Target, an inositol monophosphatase family protein from Nocardiopsis: MTGSATGTAGAHPLAEAMAAAVVEVGGLLREWRSDADARSGAWEGSQFKARADAMAHRALSERLTAIDGRIPVVSEEDPESLRGERPHRYWLIDPVDGTASYVHGFPGYVTQVALVDGGRPEAAAVFAPETATLYTAVRGRGAHGRVE

Starting design, a 67-residue minibinder: QIESFSFSEVFFYLSVAQQVLKVREENGSDVSYDDFKKIAEEELKKRGMPPDSISDEKYKDLFDFVN

In silico complex, binder last:
């Protein structure tokens, strides 16, 4: 047995878990938009945008907290998370990037998260639900993409 | 040793990483530092960030992060 490592060497369980979270939340966003389209007029423009942002923020925050409850979630959708000194380690999320595209039924919106550690990005995941494309990056392993 | 990233710099990182990966797949080869810088500078413009808002050390860090 080499060294004190007891887990999978080179594995990044947080990176895999955060990628799964953006895939799942992106899927929820796509399903919700499809439901709203089917019920034309169920949502007013600004109200629809605000509810989509809040729903995605909550869904992503809950999943990230379940991965590791010691890592705070930072989001512009949660002004309290922006107050005070920046944590050493945190999730930075943008649950719906491209909300105009989302609201108007165009592809091009994404769900994204970064794990910031020691003040710089350690891992990232970006999911584009309409093309089912997942982009990931882990420090030392580069950026990769795949279709889910 | 580089200084901590602002939130906007982190989102910039994610966007550039995404664009570099798209170009890498289209070309079938790694993206050169020169081409990476062009991608990154275009992204600064899109985000309304000043052209000198990202330090050379942060550019090198981002280049290493995506490769």
């Amino acid at each position: 047995m080499t060294g004190s490592a007891t887990g999978t060497a080179g594995a990044h369980p947080l990176a895999e878990a955060m990628a799964a979270a953006v895939v799942e939340v992106g899927g929820l966003l796509r399903e919700w938009r499809s439901d709203a389209d089917a019920r034309s007029g169920a949502w007013e423009g600004s109200q629809f945008k605000a509810r989509a942002d809040a729903m995605a923020h909550r869904a992503l925050s809950e999943r990230l907290t379940a991965i590791d409850g010691r890592i705070p979630v930072v989001s512009e959708e949660d002004p309290e998370s922006l107050r005070g000194e920046r944590p050493h380690r945190y999730w930075l999320i943008d649950p719906v990037d491209g909300t105009a595209s989302y609201v108007h039924g165009f592809p091009g919106y994404v769900t994204q998260v970064a794990l910031v550690d020691g003040g710089r990005p350690e891992a990232a995941a970006v999911f584009a639900p309409e093309t089912a494309t997942l982009y990931t990056a882990v420090r030392g392993r580069g950026a990769h993409g795949r279709v889910e | 040793q580089i200084e901590s990233f602002s939130f906007s710099e982190v989102f910039f990182y994610l966007s550039v990483a995404q664009q570099v990966l798209k170009v890498r797949e289209e070309n079938g080869s790694d993206v050169s530092y020169d081409d990476f810088k062009k991608i990154a500078e275009e992204e600064l413009k899109k985000r309304g960030m000043p052209p000198d808002s990202i330090s050379d050390e942060k550019y090198k860090d981002l280049f290493d992060f995506v490769n």

The site was a largely nonpolar stretch of target strands, including L92, A114, V116, P121, A124 and Y135, bordered by R86, R120 and R139. Binder helix 1 lay along it, with the preceding loop beside target G119 and helix 3 near target R139 and A143. Below, residues numbered up to 67 belong to the binder and higher numbers to the target.

All structures and binding effects were computed, and none was measured. Each mutant was built on and compared with the best design so far, called the reference.

## Mutant 1: F7D + V10L + V66N

With F7D + V10L + V66N, the reference was predicted to remain by far the better binder. The mutant could not be placed reliably on the target, so its contacts were unknown. In the reference, F7 lay against target V74, L82, R86, Y90 and L92, V10 against L92, V116 and P121, and V66 formed a backbone hydrogen bond with A143. Burying aspartate in a greasy patch may have been costly, but no mutation was tested alone.

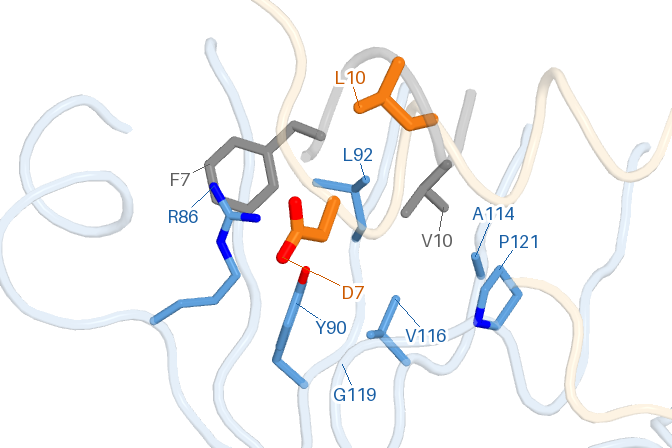
F7D and V10L laid onto the reference pose near target Y90, L92, V116 and P121, with old side chains gray, new ones orange and target residues blue. Throughout, dashed lines are the polar contacts of just the one model drawn; some don't hold up in repeat predictions, and the text doesn't count them.

## Mutant 2: D61E

Our calculations indicated that D61E disfavored complex formation. Glutamate kept the salt bridges that aspartate made with target R120 and R139, and F65 gained contact with A124. These contacts did not explain the decline, though the longer side chain may have given up more freedom to make the same pairing.

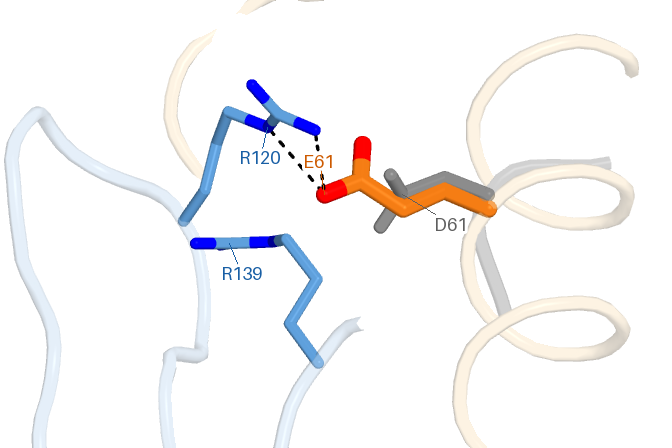
D61E with target R120 and R139.

## Mutant 3: F7A + Y13R + L21V

F7A + Y13R + L21V: about the same predicted binding, so the reference stayed. A7 retained only target L92 from the phenylalanine's patch, and F5 lost its backbone hydrogen bond to R86. R13 still touched P121 but brought positive charge near R139. V21 met Y135, A143 and H144, as leucine had. Either these changes mattered little or gains and losses canceled.

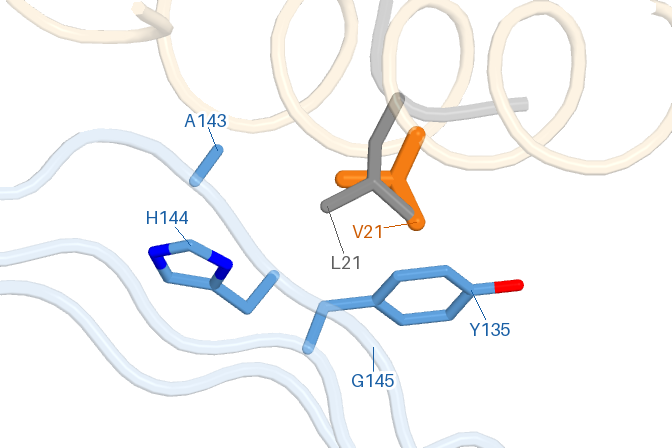
L21V with target Y135, A143, H144 and G145.

## Mutant 4: V10Y

The computed outcome of V10Y was a greatly destabilized complex. Tyrosine kept valine's contacts with target L92, V116 and P121 and added a hydrogen bond to the G119 backbone. However, F5 lost its own backbone bond to G119 and its contact with P121, while F7 left Y90. The ring probably crowded its neighbors out of place.

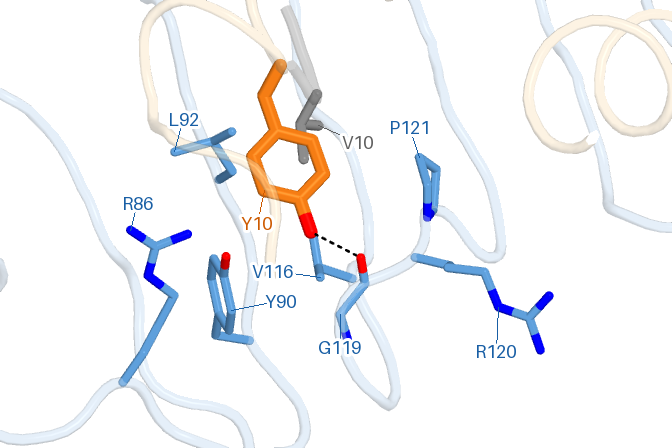
V10Y with target L92, V116, G119 and P121.

## Mutant 5: D61E + F65M + V66A

Against D61E + F65M + V66A, the reference was expected to remain the better binder. E61 still paired with target R120 and R139, and A66 kept the backbone bond to A143. Replacing the F65 ring with methionine preserved contact with P121, E122, A137 and R139 but traded A123 for V138. Since D61E was unfavorable alone, the other mutations could not be blamed with confidence.

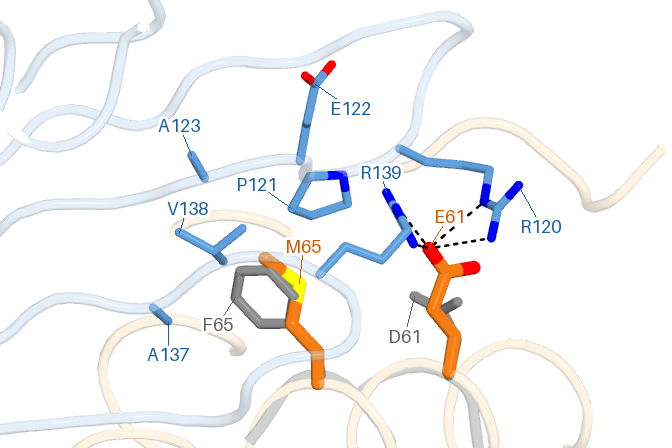
F65M and D61E with target R120, P121, E122, A137, V138 and R139.

## Mutant 6: L14Y

Calculations indicated that L14Y strongly disfavored complex formation. Leucine had rested on target Q112, A114, A124 and V126. Tyrosine exchanged V126 for V113 and hydrogen-bonded to the backbone of L92 and A114. Those bonds probably could not repay the cost of fitting a large ring and burying its hydroxyl against the strands.

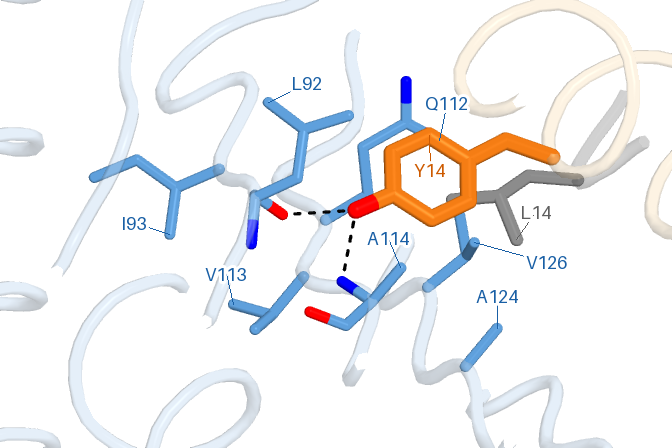
L14Y with target L92, Q112, V113, A114, A124 and V126.

## Mutant 7: F5M

F5M: a better binder by prediction, and the new reference. Like phenylalanine, methionine lay against target G119, R120 and P121, with backbone hydrogen bonds to R86 and G119. Elsewhere, F65 lost contact with E122 and A123. The contacts offered no clear reason for the gain; a flexible nonpolar chain may simply have fitted this edge better.

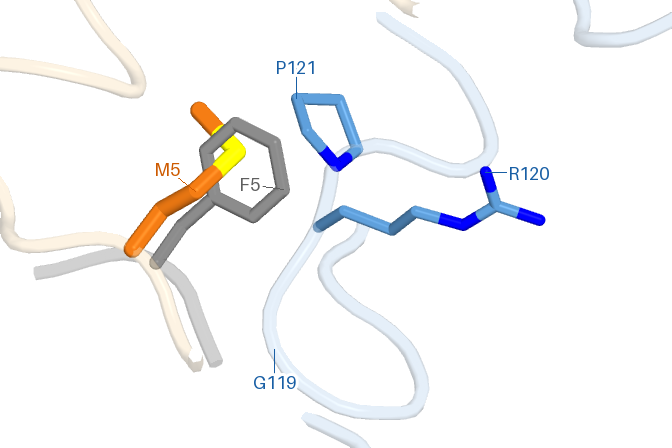
F5M with target G119, R120 and P121.

## Mutant 8: F11K

The modelled outcome of F11K was a less stable complex. Phenylalanine had covered target L92, I93, D94 and Q112. Lysine kept only D94 and formed a salt bridge with E76. Its charge suited those acidic residues, but apparently did not make up for the lost nonpolar packing.

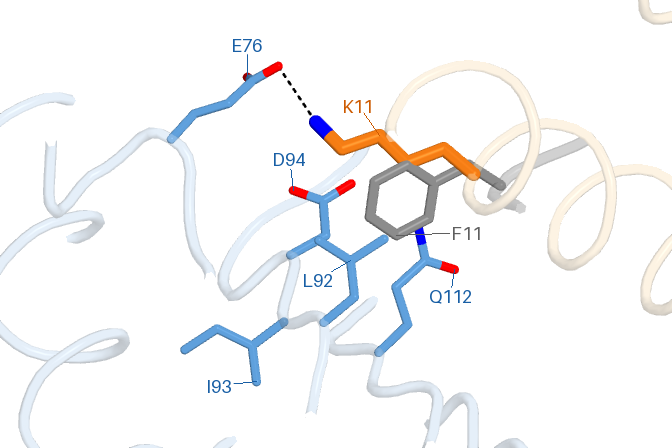
F11K with target E76, L92, I93, D94 and Q112.

## Mutant 9: L21V + R24A + R47K

L21V + R24A + R47K was predicted to outperform the reference, and replaced it with F5M retained. V21 kept leucine's contacts with target Y135 and H144 and restored one with A143. A24 gave up arginine's hydrogen bond to the A143 backbone, and position 47, in helix 2, had no lasting target contact before or after. F65 gained A123 and A124, while Q18 lost V126. Smaller residues at 21 and 24 may have let the binder settle differently, but no single mutation could be credited.

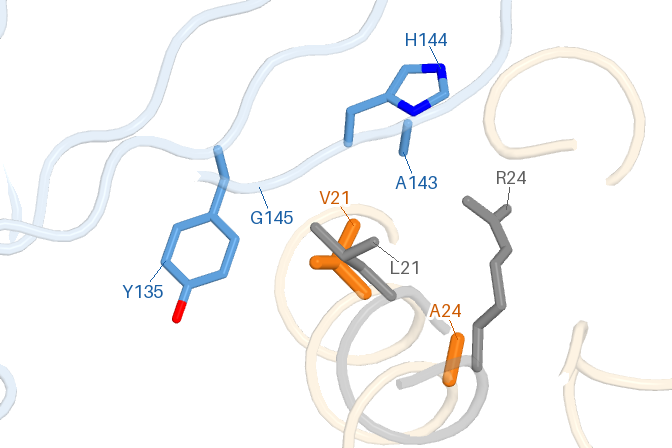
L21V and R24A with target Y135, A143, H144 and G145.

## Mutant 10: V10I

Our calculations found V10I roughly neutral toward complex formation, and valine was kept. Isoleucine met the same target residues, L92, V116 and P121. The pocket seemed to have room for an extra methylene, though not for the earlier tyrosine.

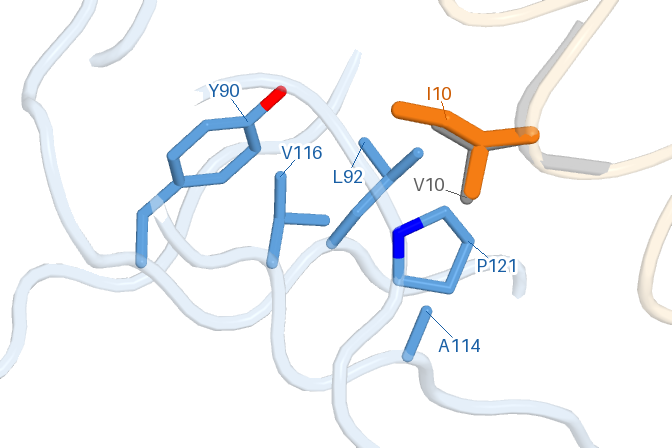
V10I with target L92, V116 and P121.

## Mutant 11: N67Q

N67Q: no clear change in predicted binding, and it was not adopted. The terminal asparagine only grazed target G142 and A143, and glutamine only G142. With so little contact, a longer amide probably had little to offer.

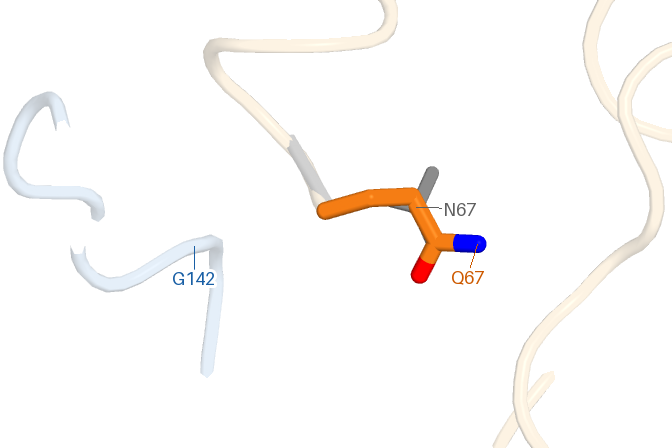
N67Q beside target G142.

## Mutant 12: L14S

The computed outcome of L14S was a complex of about the same stability, so leucine stayed. Serine merely brushed target Q112, A124 and V126, where leucine had been in close contact, and F7 lost Y90. The contacts did not explain this tolerance. Together with L14Y, it suggested that overfilling this position cost more than underfilling it.

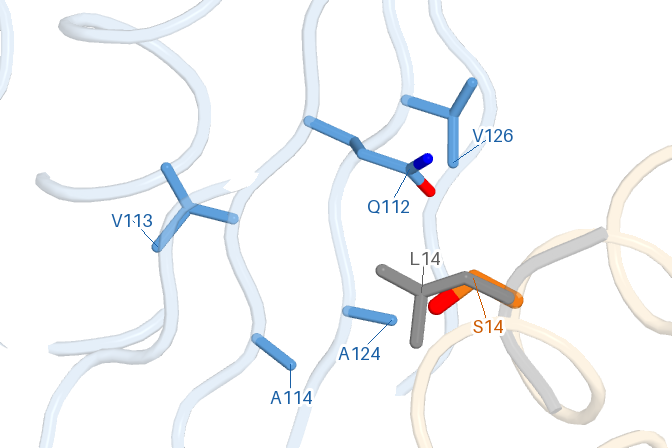
L14S with target Q112, A114, A124 and V126.

## Mutant 13: S4E + F11K + D64E

S4E + F11K + D64E was expected to roughly match the reference, which was retained. S4 had only skimmed target G119, whereas E4 lay against G119 and R86 and formed a salt bridge with R86. K11 again traded most of the ring's packing for pairing with E76. Position 64 stayed without steady target contact. E4 may have offset the penalty seen earlier for F11K, but it was not isolated and the reference had since changed.

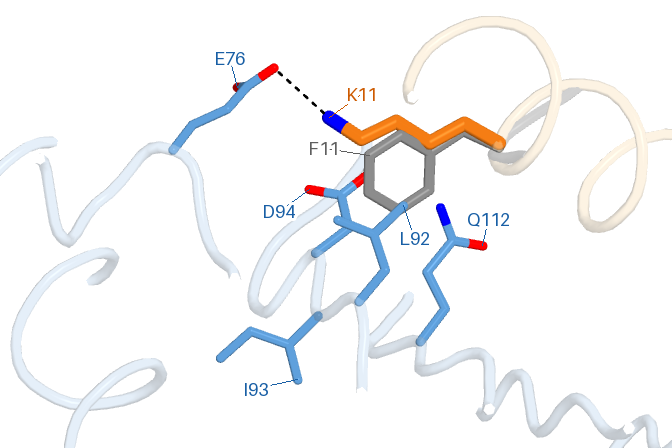
F11K with target E76, L92, I93, D94 and Q112.

## Mutant 14: M5Q + Y13T + V21I

Calculations indicated that M5Q + Y13T + V21I heavily disfavored complex formation. Q5 lost methionine's packing against target G119, R120 and P121, along with the backbone bond to G119. T13 still touched P121, I21 added G145 to valine's contacts, and K47 gained a salt bridge with D97. Release of the loop at position 5 was the likeliest cause, although the other mutations could have contributed.

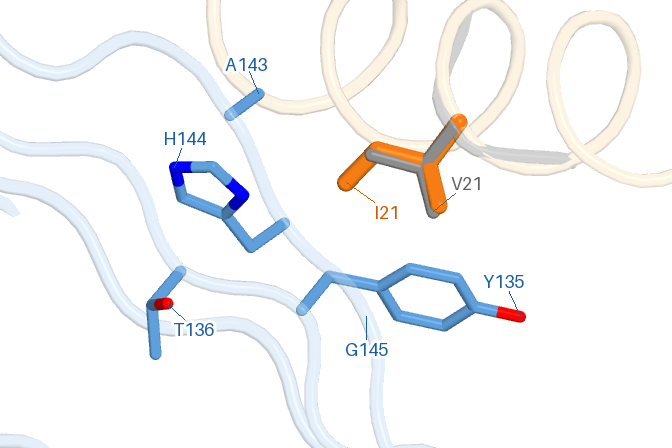
V21I with target Y135, A143, H144 and G145.

## Mutant 15: E3G

E3G: essentially unchanged predicted binding, and it was not carried forward. Glutamate and glycine both made only glancing contact with target G119, suggesting that this loop side chain contributed little.

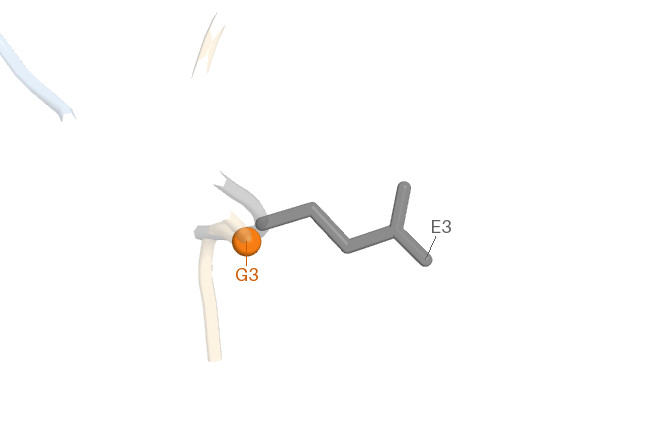
E3G, with no target residue close enough to be drawn.

## Mutant 16: V66Y

The predicted outcome of V66Y was a much less stable complex. Tyrosine lay against target A143, but valine's backbone hydrogen bond to that residue disappeared. Neighboring F65 lost A124 and gained E122. The bulky ring may have pushed the end of helix 3 out of register.

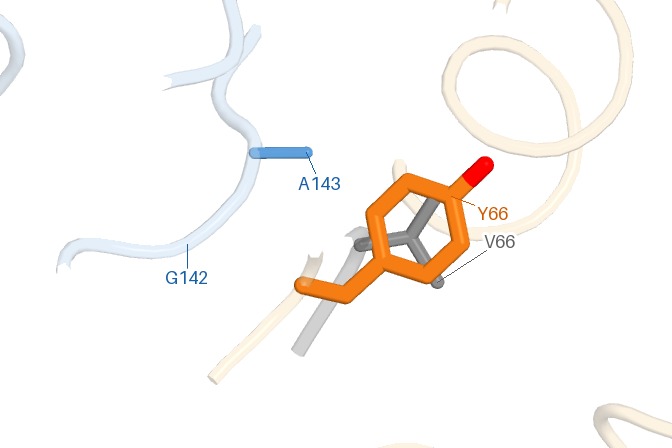
V66Y with target G142 and A143.

## Final design

The best design was mutant 9, carrying F5M + L21V + R24A + R47K. It was predicted to bind far better than the start, with a confidently modelled interface.

Final sequence: QIESMSFSEVFFYLSVAQQVVKVAEENGSDVSYDDFKKIAEEELKKKGMPPDSISDEKYKDLFDFVN

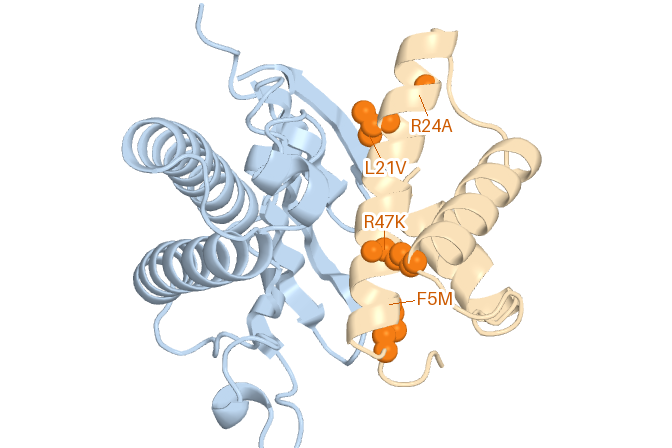
The final complex, with the target pale blue, the binder pale orange and side chains differing from the start as orange spheres.

## What the target wanted

The predictions favored a nonpolar binder face with well-sized side chains. They preferred methionine at 5 against target G119 to P121, valine or isoleucine at 10 between L92, V116 and P121, and phenylalanine over lysine at 11 against L92 and I93. F7, L14, V21 and F65 completed the face, although serine at 14 was tolerated, as was alanine at 7 in combination.

At the edges, the predictions favored aspartate over glutamate at 61 for target R120 and R139, and intact backbone hydrogen bonds from position 5 to G119 and from 66 to A143. Positions 3 and 67 appeared permissive. The clearest changes to avoid were tyrosines at 10, 14 and 66; aspartate at 7 and glutamine at 5 were suspect, but appeared only in combinations. New hydrogen bonds or salt bridges did not reliably improve predicted binding when they came at the expense of nonpolar fit.